# Helix and strand recognition on a mycobacterial polyketide cyclase protein

The target is a protein of the polyketide cyclase/dehydrase and lipid transport family from Mycolicibacterium aichiense, possibly a single domain of it. Its site combines an exposed β-strand with the neighbouring helix. An 83-residue minibinder pairs a strand with the former and sets its first helix against the latter, while its second helix lies across the sheet.

Target sequence: MCGAQQDGGWDACETVTVYGFSGTIPTSVLQRRADKALATQGTFEIQSSVVMSDQRTGASAVRCSGYMTAGGLLIRTKQNHFAVPSATPGEGRLVERCWFVEAKARPRFEATIDEFDHQSMNAFVAATTSL

Starting binder: MALLRRRRFRPDDPLFRSSHPIARIVRAWIRIMIRSFPFDDAAMLIAQIGSDGEITIHLFGRDNPDDADDEDRAAALAAFLRR

Structure prediction before any mutation:
């Protein structure tokens, strides 16, 4: 039983997961990580795109989306996986920003979801600038 | 993953509507996760919207230095998402 259920459950959630990495993460590796996350979640009707590296910062990203079923509910998921080098050579942060929204709840919470997404994206950009 | 912090915002909270305190917390916690957590550590923020409109923000960190690799953490996230 997960903590969200113990706290009354959720109709929409965002997760932001941060790891450190050493070395270089090729975009193919980043794509494989995204594919594995979607597979673990049982995601279907998957759309994936590779966003090209930002040459100024060296950052790269993979965006993907799809649907999953949880507890008999249809969940829309949108996920962004970022590899962001730091100023220290061979070091960086792997950041996963994921949304999970019960399909029937989206219109009810659209404004709140959009505000959270905007603020968390801005926070991510600010925190990774000159990392 | 161990729970480090949690903040709850009820839908009728006057601060929820007037000051964007949720945005301040999200920005502060994301900055800490990206810039301040040890390089060999991991952190996860979960922001959830309940059916009653209550917003809860959780911050989790590694609960054991000998925890499994990234793949085991992906499975733990999947378990958190089950209902």
């Amino acid at each position: 039983m997960c903590g969200a259920q113990q706290d009354g459950g959720w109709d929409a959630c965002e997760t932001v997961t941060v790891y450190g990495f050493s070395g270089t993460i090729p975009t193919s590796v980043l794509q494989r990580r995204a594919d594995k996350a979607l597979a673990t979640q049982g995601t279907f009707e998957i759309q994936s795109s590779v966003v090209m590296s930002d040459q100024r910062t060296g950052a790269s990203a993979v965006r993907c989306s799809g649907y999953m079923t949880a507890g008999g509910l249809l969940i829309r998921t949108k996920q962004n996986h970022f590899a962001v080098p730091s100023a220290t050579p061979g070091e960086g942060r792997l950041v996963e920003r994921c949304w999970f929204v019960e399909a029937k709840a989206r219109p009810r919470f659209e404004a709140t979801i959009d505000e959270f997404d905007h603020q968390s994206m801005n926070a991510f950009v600010a925190a990774t600038t000159s990392l | 993953m161990a729970l480090l912090r949690r903040r709850r915002f009820r839908p009728d909270d006057p601060l929820f509507r007037s000051s964007h305190p949720i945005a301040r917390i999200v920005r502060a916690w994301i900055r800490i996760m990206i810039r301040s957590f040890p390089f060999d550590d991991a952190a996860m923020l979960i922001a959830q919207i309940g059916s009653d409109g209550e917003i809860t923000i959780h911050l989790f960190g590694r609960d054991n230095p000998d925890d499994a690799d990234d793949e085991d953490r992906a499975a733990a996230l999947a378990a958190f998402l089950r209902r």

All structures and outcomes here are computed, and none is measured. Each round makes replacements in the reference, the best binder so far, which at first is the starting design.

## The helical face and the paired strand

Round 1 is R27→T/D52→E. Binder R27 grazes target Q119 and A123, and binder D52 grazes target R108. The predicted outcome for target engagement is a large loss. The variant has no reliable placement, which such light contacts do not explain.

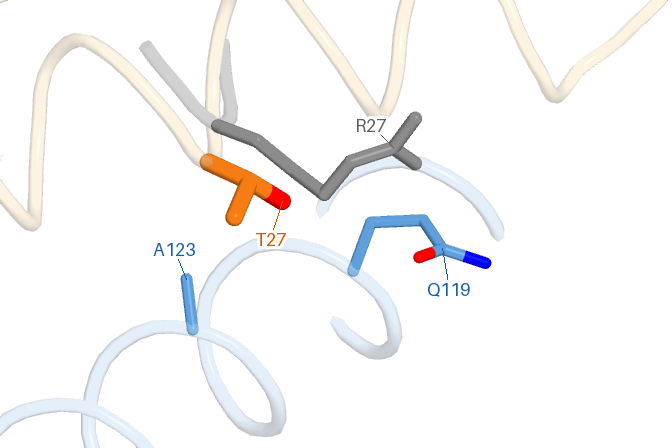
R27→T near target Q119 and A123, with the old side chain gray, the new one orange and target residues blue. Here and below, any dashes link polar atoms that lie close in one sampled model; some don't hold up in repeat predictions, and the text doesn't count them.

Round 2 is I46→L/D70→E. I46, on the paired strand, rests against target T15, and D70, on the second helix, forms a salt bridge with target R33. Against the reference, the variant is predicted to bind far more weakly. No arrangement is dependable. Leucine may suit a strand less well, or the longer acid may misalign the bridge.

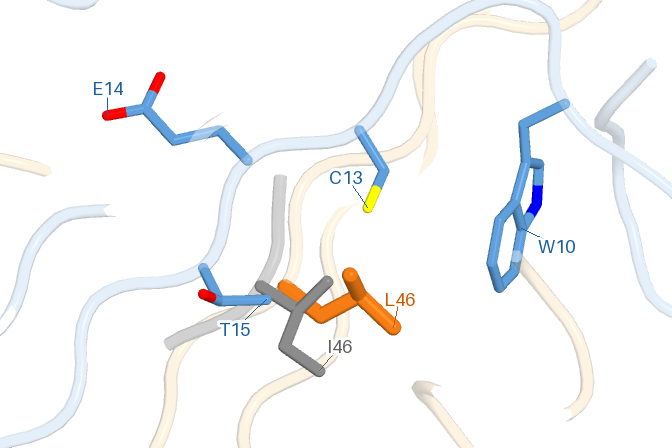
I46→L near target C13, E14 and T15.

Round 3, F39→H/D70→V, changes that same acid and a loop phenylalanine lying against target G20, E91 and G92. It greatly weakens predicted binding. The complex is left undefined. Valine cannot make the salt bridge and histidine offers a smaller, more polar ring, so either could contribute.

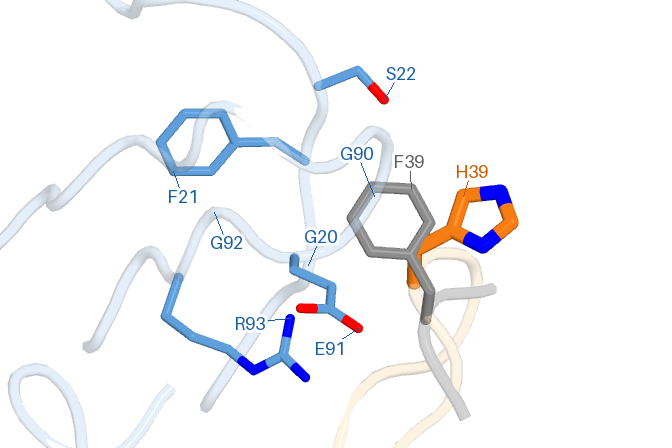
F39→H near target G20, E91 and G92.

Round 4 is R35→K/I46→V. R35 hydrogen-bonds to the backbone of target A127 and T129 and leans on A127 and L131, while I46 meets target T15. According to the structural model, binding decreases sharply. The new contacts are uncertain. Lysine keeps the charge but lacks the spread of donors in arginine, which may matter for holding backbone carbonyls.

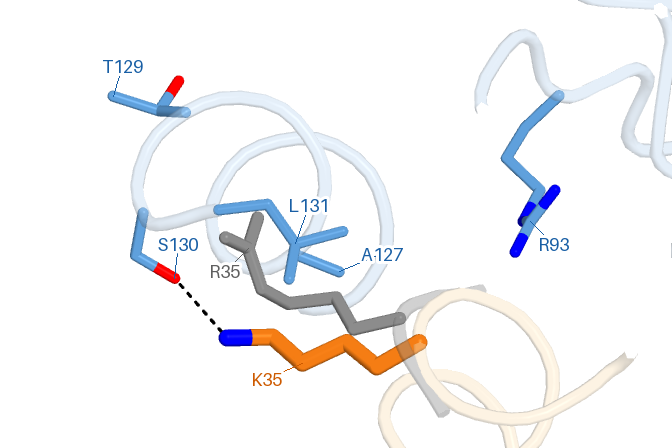
R35→K near target A127, T129 and L131.

Round 5 is M33→L/R83→Y. M33 covers target V16 and V18. The binder's terminal R83 hydrogen-bonds with target Q5 and W10, pairs with D11 and touches L73. The computed outcome is a heavy loss. No credible complex emerges, perhaps because tyrosine gives up the charge pair or leucine fits the valines poorly.

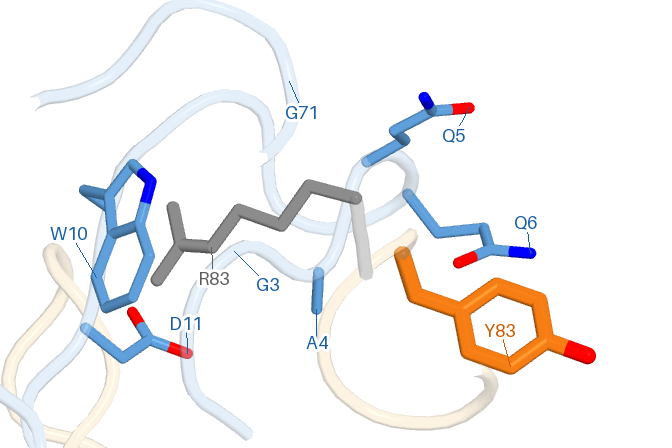
R83→Y near target Q5, W10 and D11.

Round 6 is I46→E/E71→I, at the contact with target T15 and at an acid that only brushes target K36. This variant is expected to bind far more weakly than the reference. Its position is unresolved. Leucine, valine and glutamate at binder position 46 all accompany losses, hinting that isoleucine's shape matters, though none is tested alone.

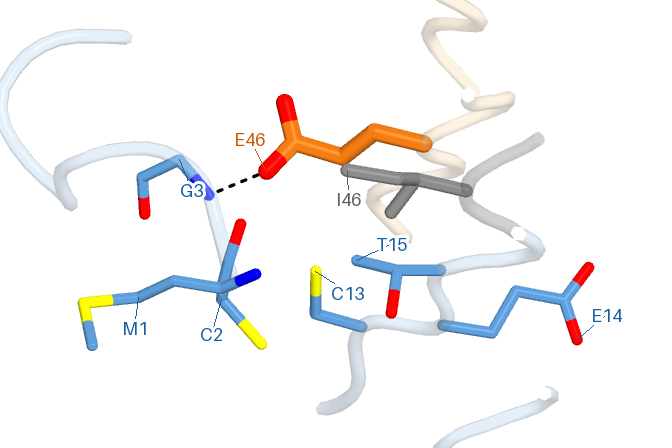
I46→E near target C13, E14 and T15.

Round 7 is L45→I/A47→E. These strand residues make backbone hydrogen bonds with target V16 and E14 respectively, and their side chains touch target V16 and F116. The pair markedly weakens modelled binding. The binder finds no settled position. Glutamate plausibly forces bulk and charge into a small nonpolar space, although the altered branching at position 45 may also count.

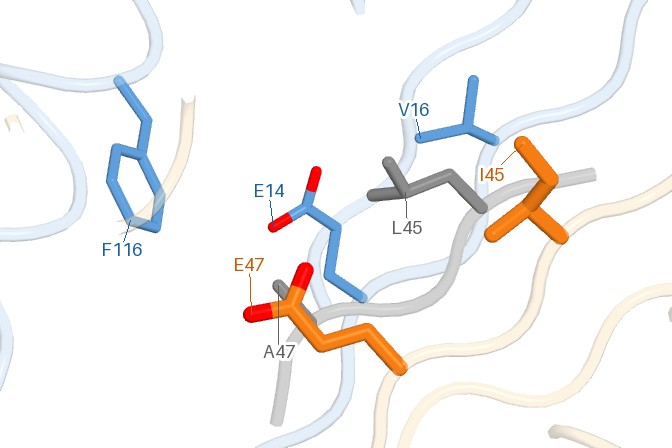
L45→I/A47→E near target E14, V16 and F116.

## The second helix and the flanking loop

Round 8 is E71→I/L81→I. E71 is at the fringe, near target K36, while L81 rests on target F100 in the sheet. In the model, binding drops steeply. No trustworthy contacts can be read. Both replacements put β-branched residues into a helix, which may unsettle it.

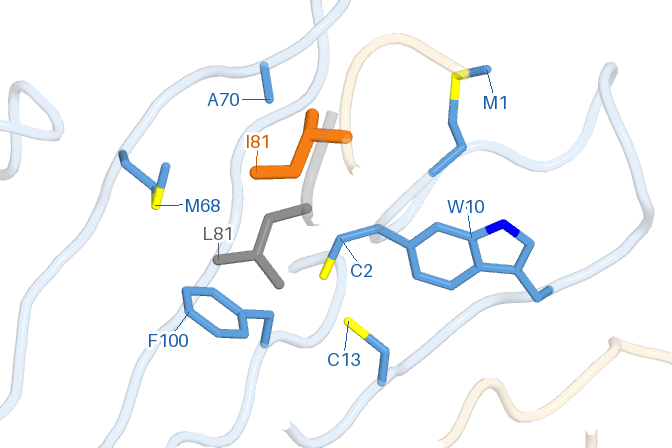
L81→I near target M68, A70 and F100.

Round 9, F39→L/E71→S, alters the ring beside target G20, E91 and G92 and the acid near target K36. The predicted result is a large loss of engagement. The docking is uncertain. Glycines leave backbone exposed, and a flat ring may cover it better than leucine does.

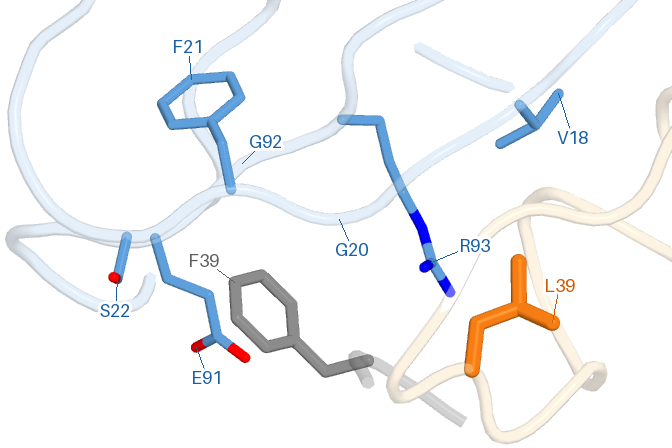
F39→L, overlaid on the earlier pose, near target G20, E91 and G92.

Round 10 is R27→M/P38→A. R27 lightly meets target Q119 and A123, and P38 lightly meets target R93. Relative to the reference, predicted binding is far weaker. The variant has no clear placement. The old contacts explain little, though removing proline could loosen the loop.

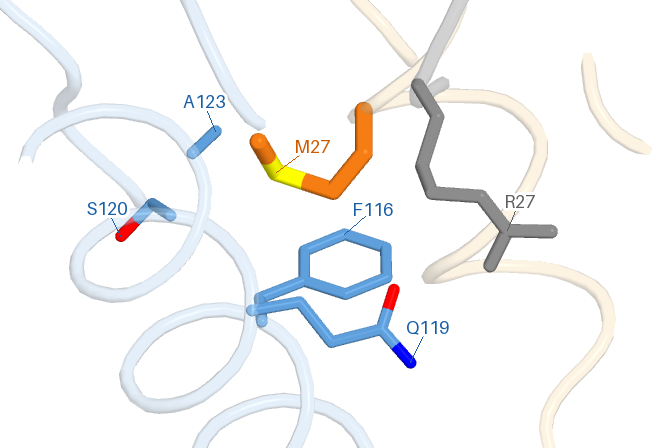
R27→M near target Q119 and A123.

Round 11, R35→S/L81→E, changes the arginine holding the backbone of target A127 and T129 and the leucine on target F100. It severely weakens computed binding. The interface is indeterminate. Serine probably cannot span the distance, and glutamate is a poor partner for a nonpolar patch.

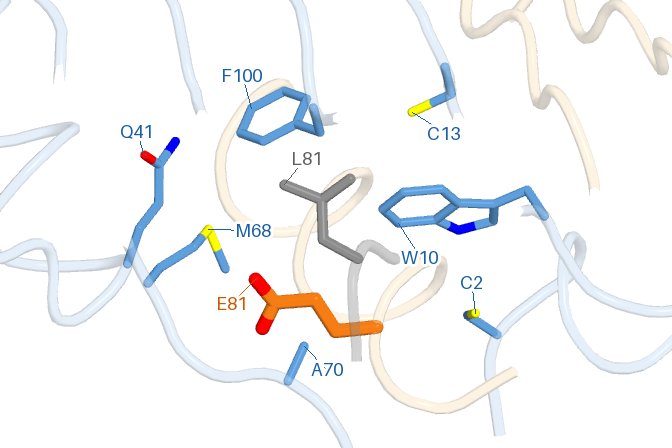
L81→E, overlaid on the earlier pose, near target M68, A70 and F100.

Round 12 is F39→I/R73→Y. F39 lies by target G20, E91 and G92, and R73 lies along target Y19. The model indicates a large decrease in binding. It yields no firm geometry. Another aliphatic substitute for F39 is consistent with a need for the ring, but the lost arginine could equally be responsible.

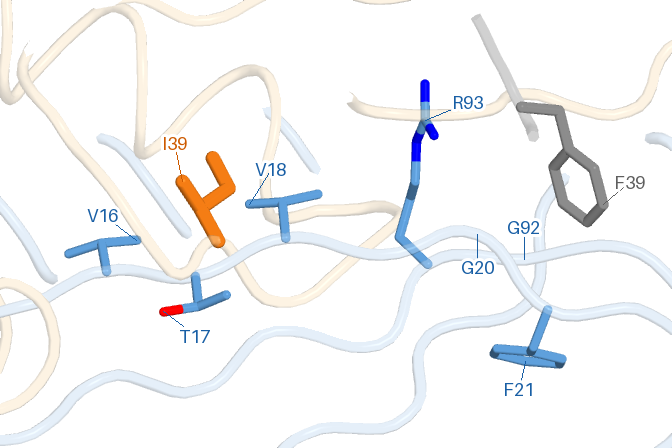
F39→I, overlaid on the earlier pose, near target G20, F21 and G92.

Round 13 is A42→V/L81→G, at residues touching target Y19 and F100 respectively. The expected outcome for engagement is a major loss. No binding mode stands out. Glycine removes the side chain facing F100 and tends to fray helices, making it a plausible cause.

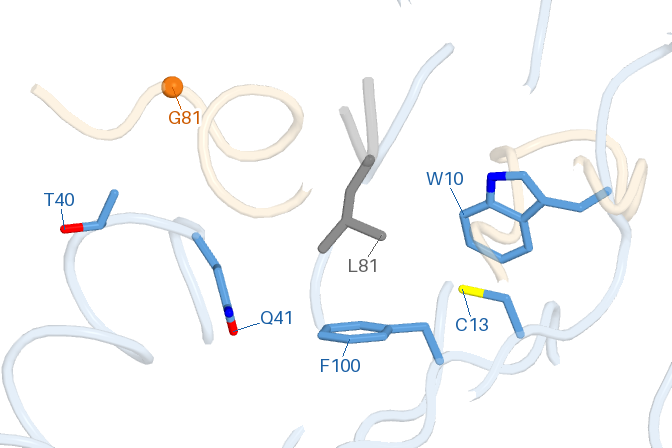
L81→G, overlaid on the earlier pose, near target C13 and F100.

Round 14 is A43→I/L81→M. A43 pairs its backbone with target V18, and L81 meets target F100. The variant is modelled as binding far more weakly than the reference. Its contacts cannot be assigned. Isoleucine may crowd the strand pairing. Alternatively, since every substitute for L81 accompanies a loss, that position may need leucine's particular shape.

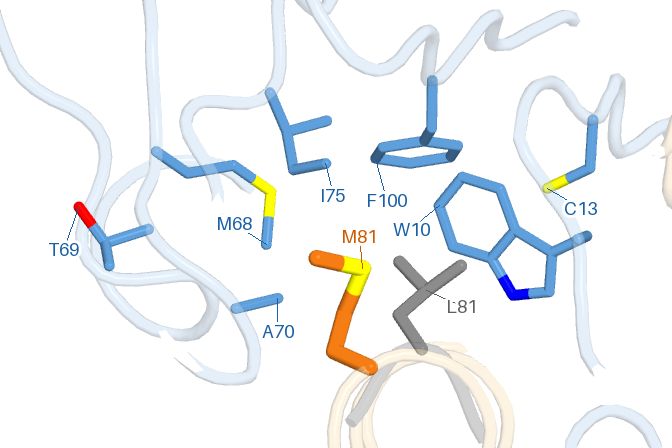
L81→M, overlaid on the earlier pose, near target M68, I75 and F100.

Round 15 is F37→H/E71→K. The backbone of F37 hydrogen-bonds to target R93, and E71 skims target K36. The pair substantially weakens predicted binding, and no convincing pose results. Lysine could be repelled by K36, or histidine may be too polar for this loop position.

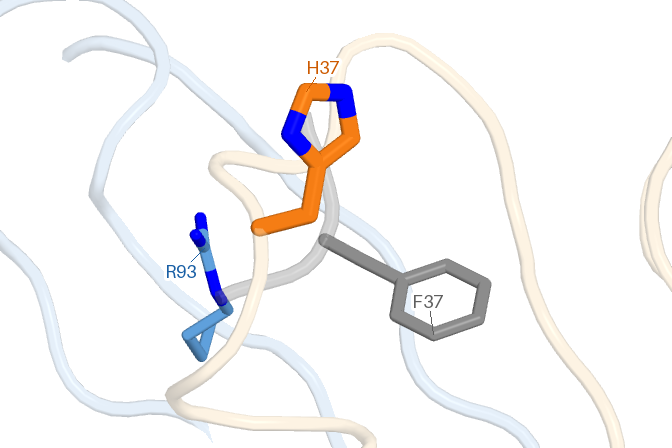
F37→H near target R93.

## The start of the first helix and the ends of the strand

Round 16 is H20→R/G50→R. Binder H20 has no persistent target contact, and G50, at the strand's end, grazes target G9, W10, D11 and F109. According to the structural model, binding increases, and the variant becomes the reference.

The pose shifts. Binder R20 lies against target E115 and forms a salt bridge with it, while R50 only brushes target D11 and F109. Binder S19 gains contact with target T112, and binder A23 with target E115 and F116. Lost are the bridge from binder R8 to target D7 and the contacts of binder I22 and V26 with target F116 and S120 respectively. Arginine's reach to E115 is the likeliest explanation, but neither replacement is isolated.

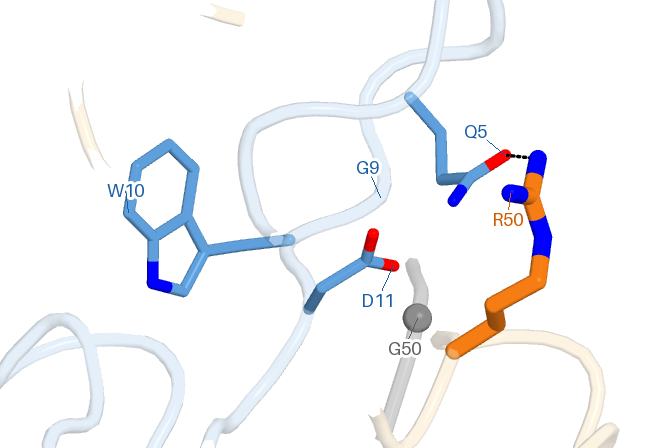
G50→R near target G9, W10 and D11.

Round 17 is F39→V/Q48→A. In the new reference, F39 rests against target G20, F21 and R93, and Q48 just reaches target C2 and A12. The predicted outcome is a large loss. The variant cannot be placed reliably. Histidine, leucine, isoleucine and valine all accompany losses at binder position 39, suggesting that a large nonpolar ring is preferred, although each comes with a second change.

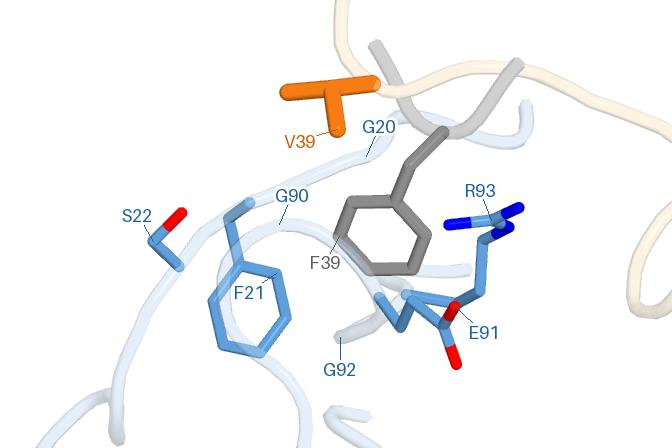
F39→V, overlaid on the earlier pose, near target G20, F21 and R93.

Round 18 is A42→V/A76→L. A42 touches target Y19, and A76 has no lasting target contact. Variant and reference are predicted to bind about equally, so the reference stays. Binder V42 still meets Y19, L76 remains out of contact, and binder F39 loses touch with target G20. This tolerance of valine points toward L81→G as the problem in round 13, though the background differs.

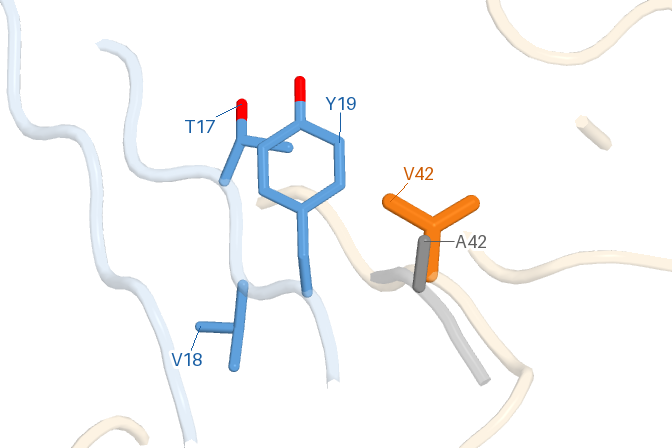
A42→V near target T17, V18 and Y19.

Round 19 is F37→V/A79→R. F37 now leans on target E91, while A79 makes no regular target contact. The pair strengthens predicted binding and is carried forward.

Binder V37 nestles against target V18 and Y19, and its backbone hydrogen-bonds to target R93. R79 stays clear of the target. Binder F39 trades target G20 for S22, and binder D40 and D41 gain backbone hydrogen bonds with G20. A compact, nonpolar side chain, unlike the histidine tried earlier, may let the loop settle and extend the strand pairing. An indirect contribution from R79 remains possible.

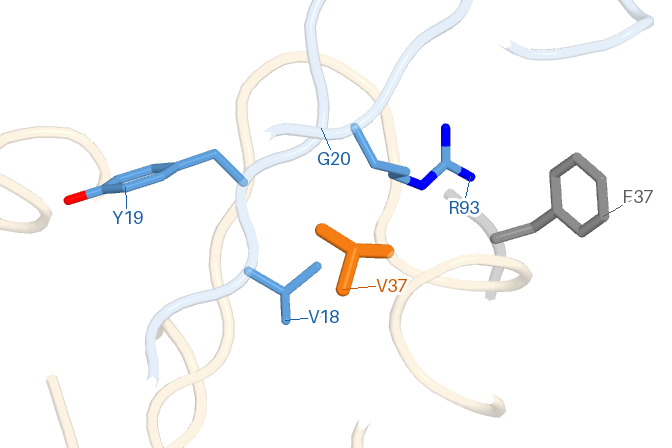
F37→V, with the old binder overlaid on the new pose, near target V18, Y19, G20 and R93.

## What the target wants from a binder

The best design carries H20→R/F37→V/G50→R/A79→R. It is predicted to bind far better than the starting design, with a confidently modelled interface.

Final binder: MALLRRRRFRPDDPLFRSSRPIARIVRAWIRIMIRSVPFDDAAMLIAQIRSDGEITIHLFGRDNPDDADDEDRAAALARFLRR

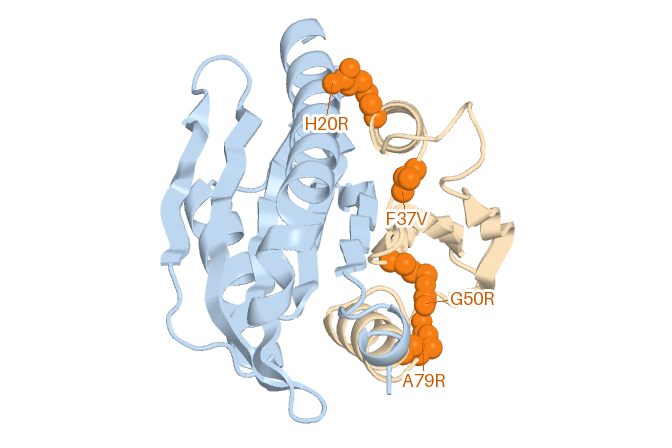
The final complex, with the target pale blue, the binder pale orange and side chains that differ from the start as orange spheres.

The predictions favor a binder strand, from D40 to I49, that pairs its backbone with target G20, V18, V16, E14 and A12. Small alanines at binder positions 43 and 47 suit this strand, with aliphatic L45, I46 and I49 against target V16, T15 and F109 respectively. The preceding loop does best with compact valine at 37 and aromatic phenylalanine at 39.

On the binder's first helix, the predictions favor nonpolar I22, A23 and V26 around target F116, and W29, I30 and M33 over target V16 and V18. Long basic side chains suit the rim, where binder R20 pairs with target E115 and binder R27 hydrogen-bonds to target Q119. On the second helix, binder L77 and L81 cover the nonpolar patch of target M68, F100 and I75.

The models argue against putting charge into nonpolar contacts, crowding the paired strand, removing the ring of binder F39 or replacing binder L81. Because every replacement is tested with a partner, these preferences remain inferences.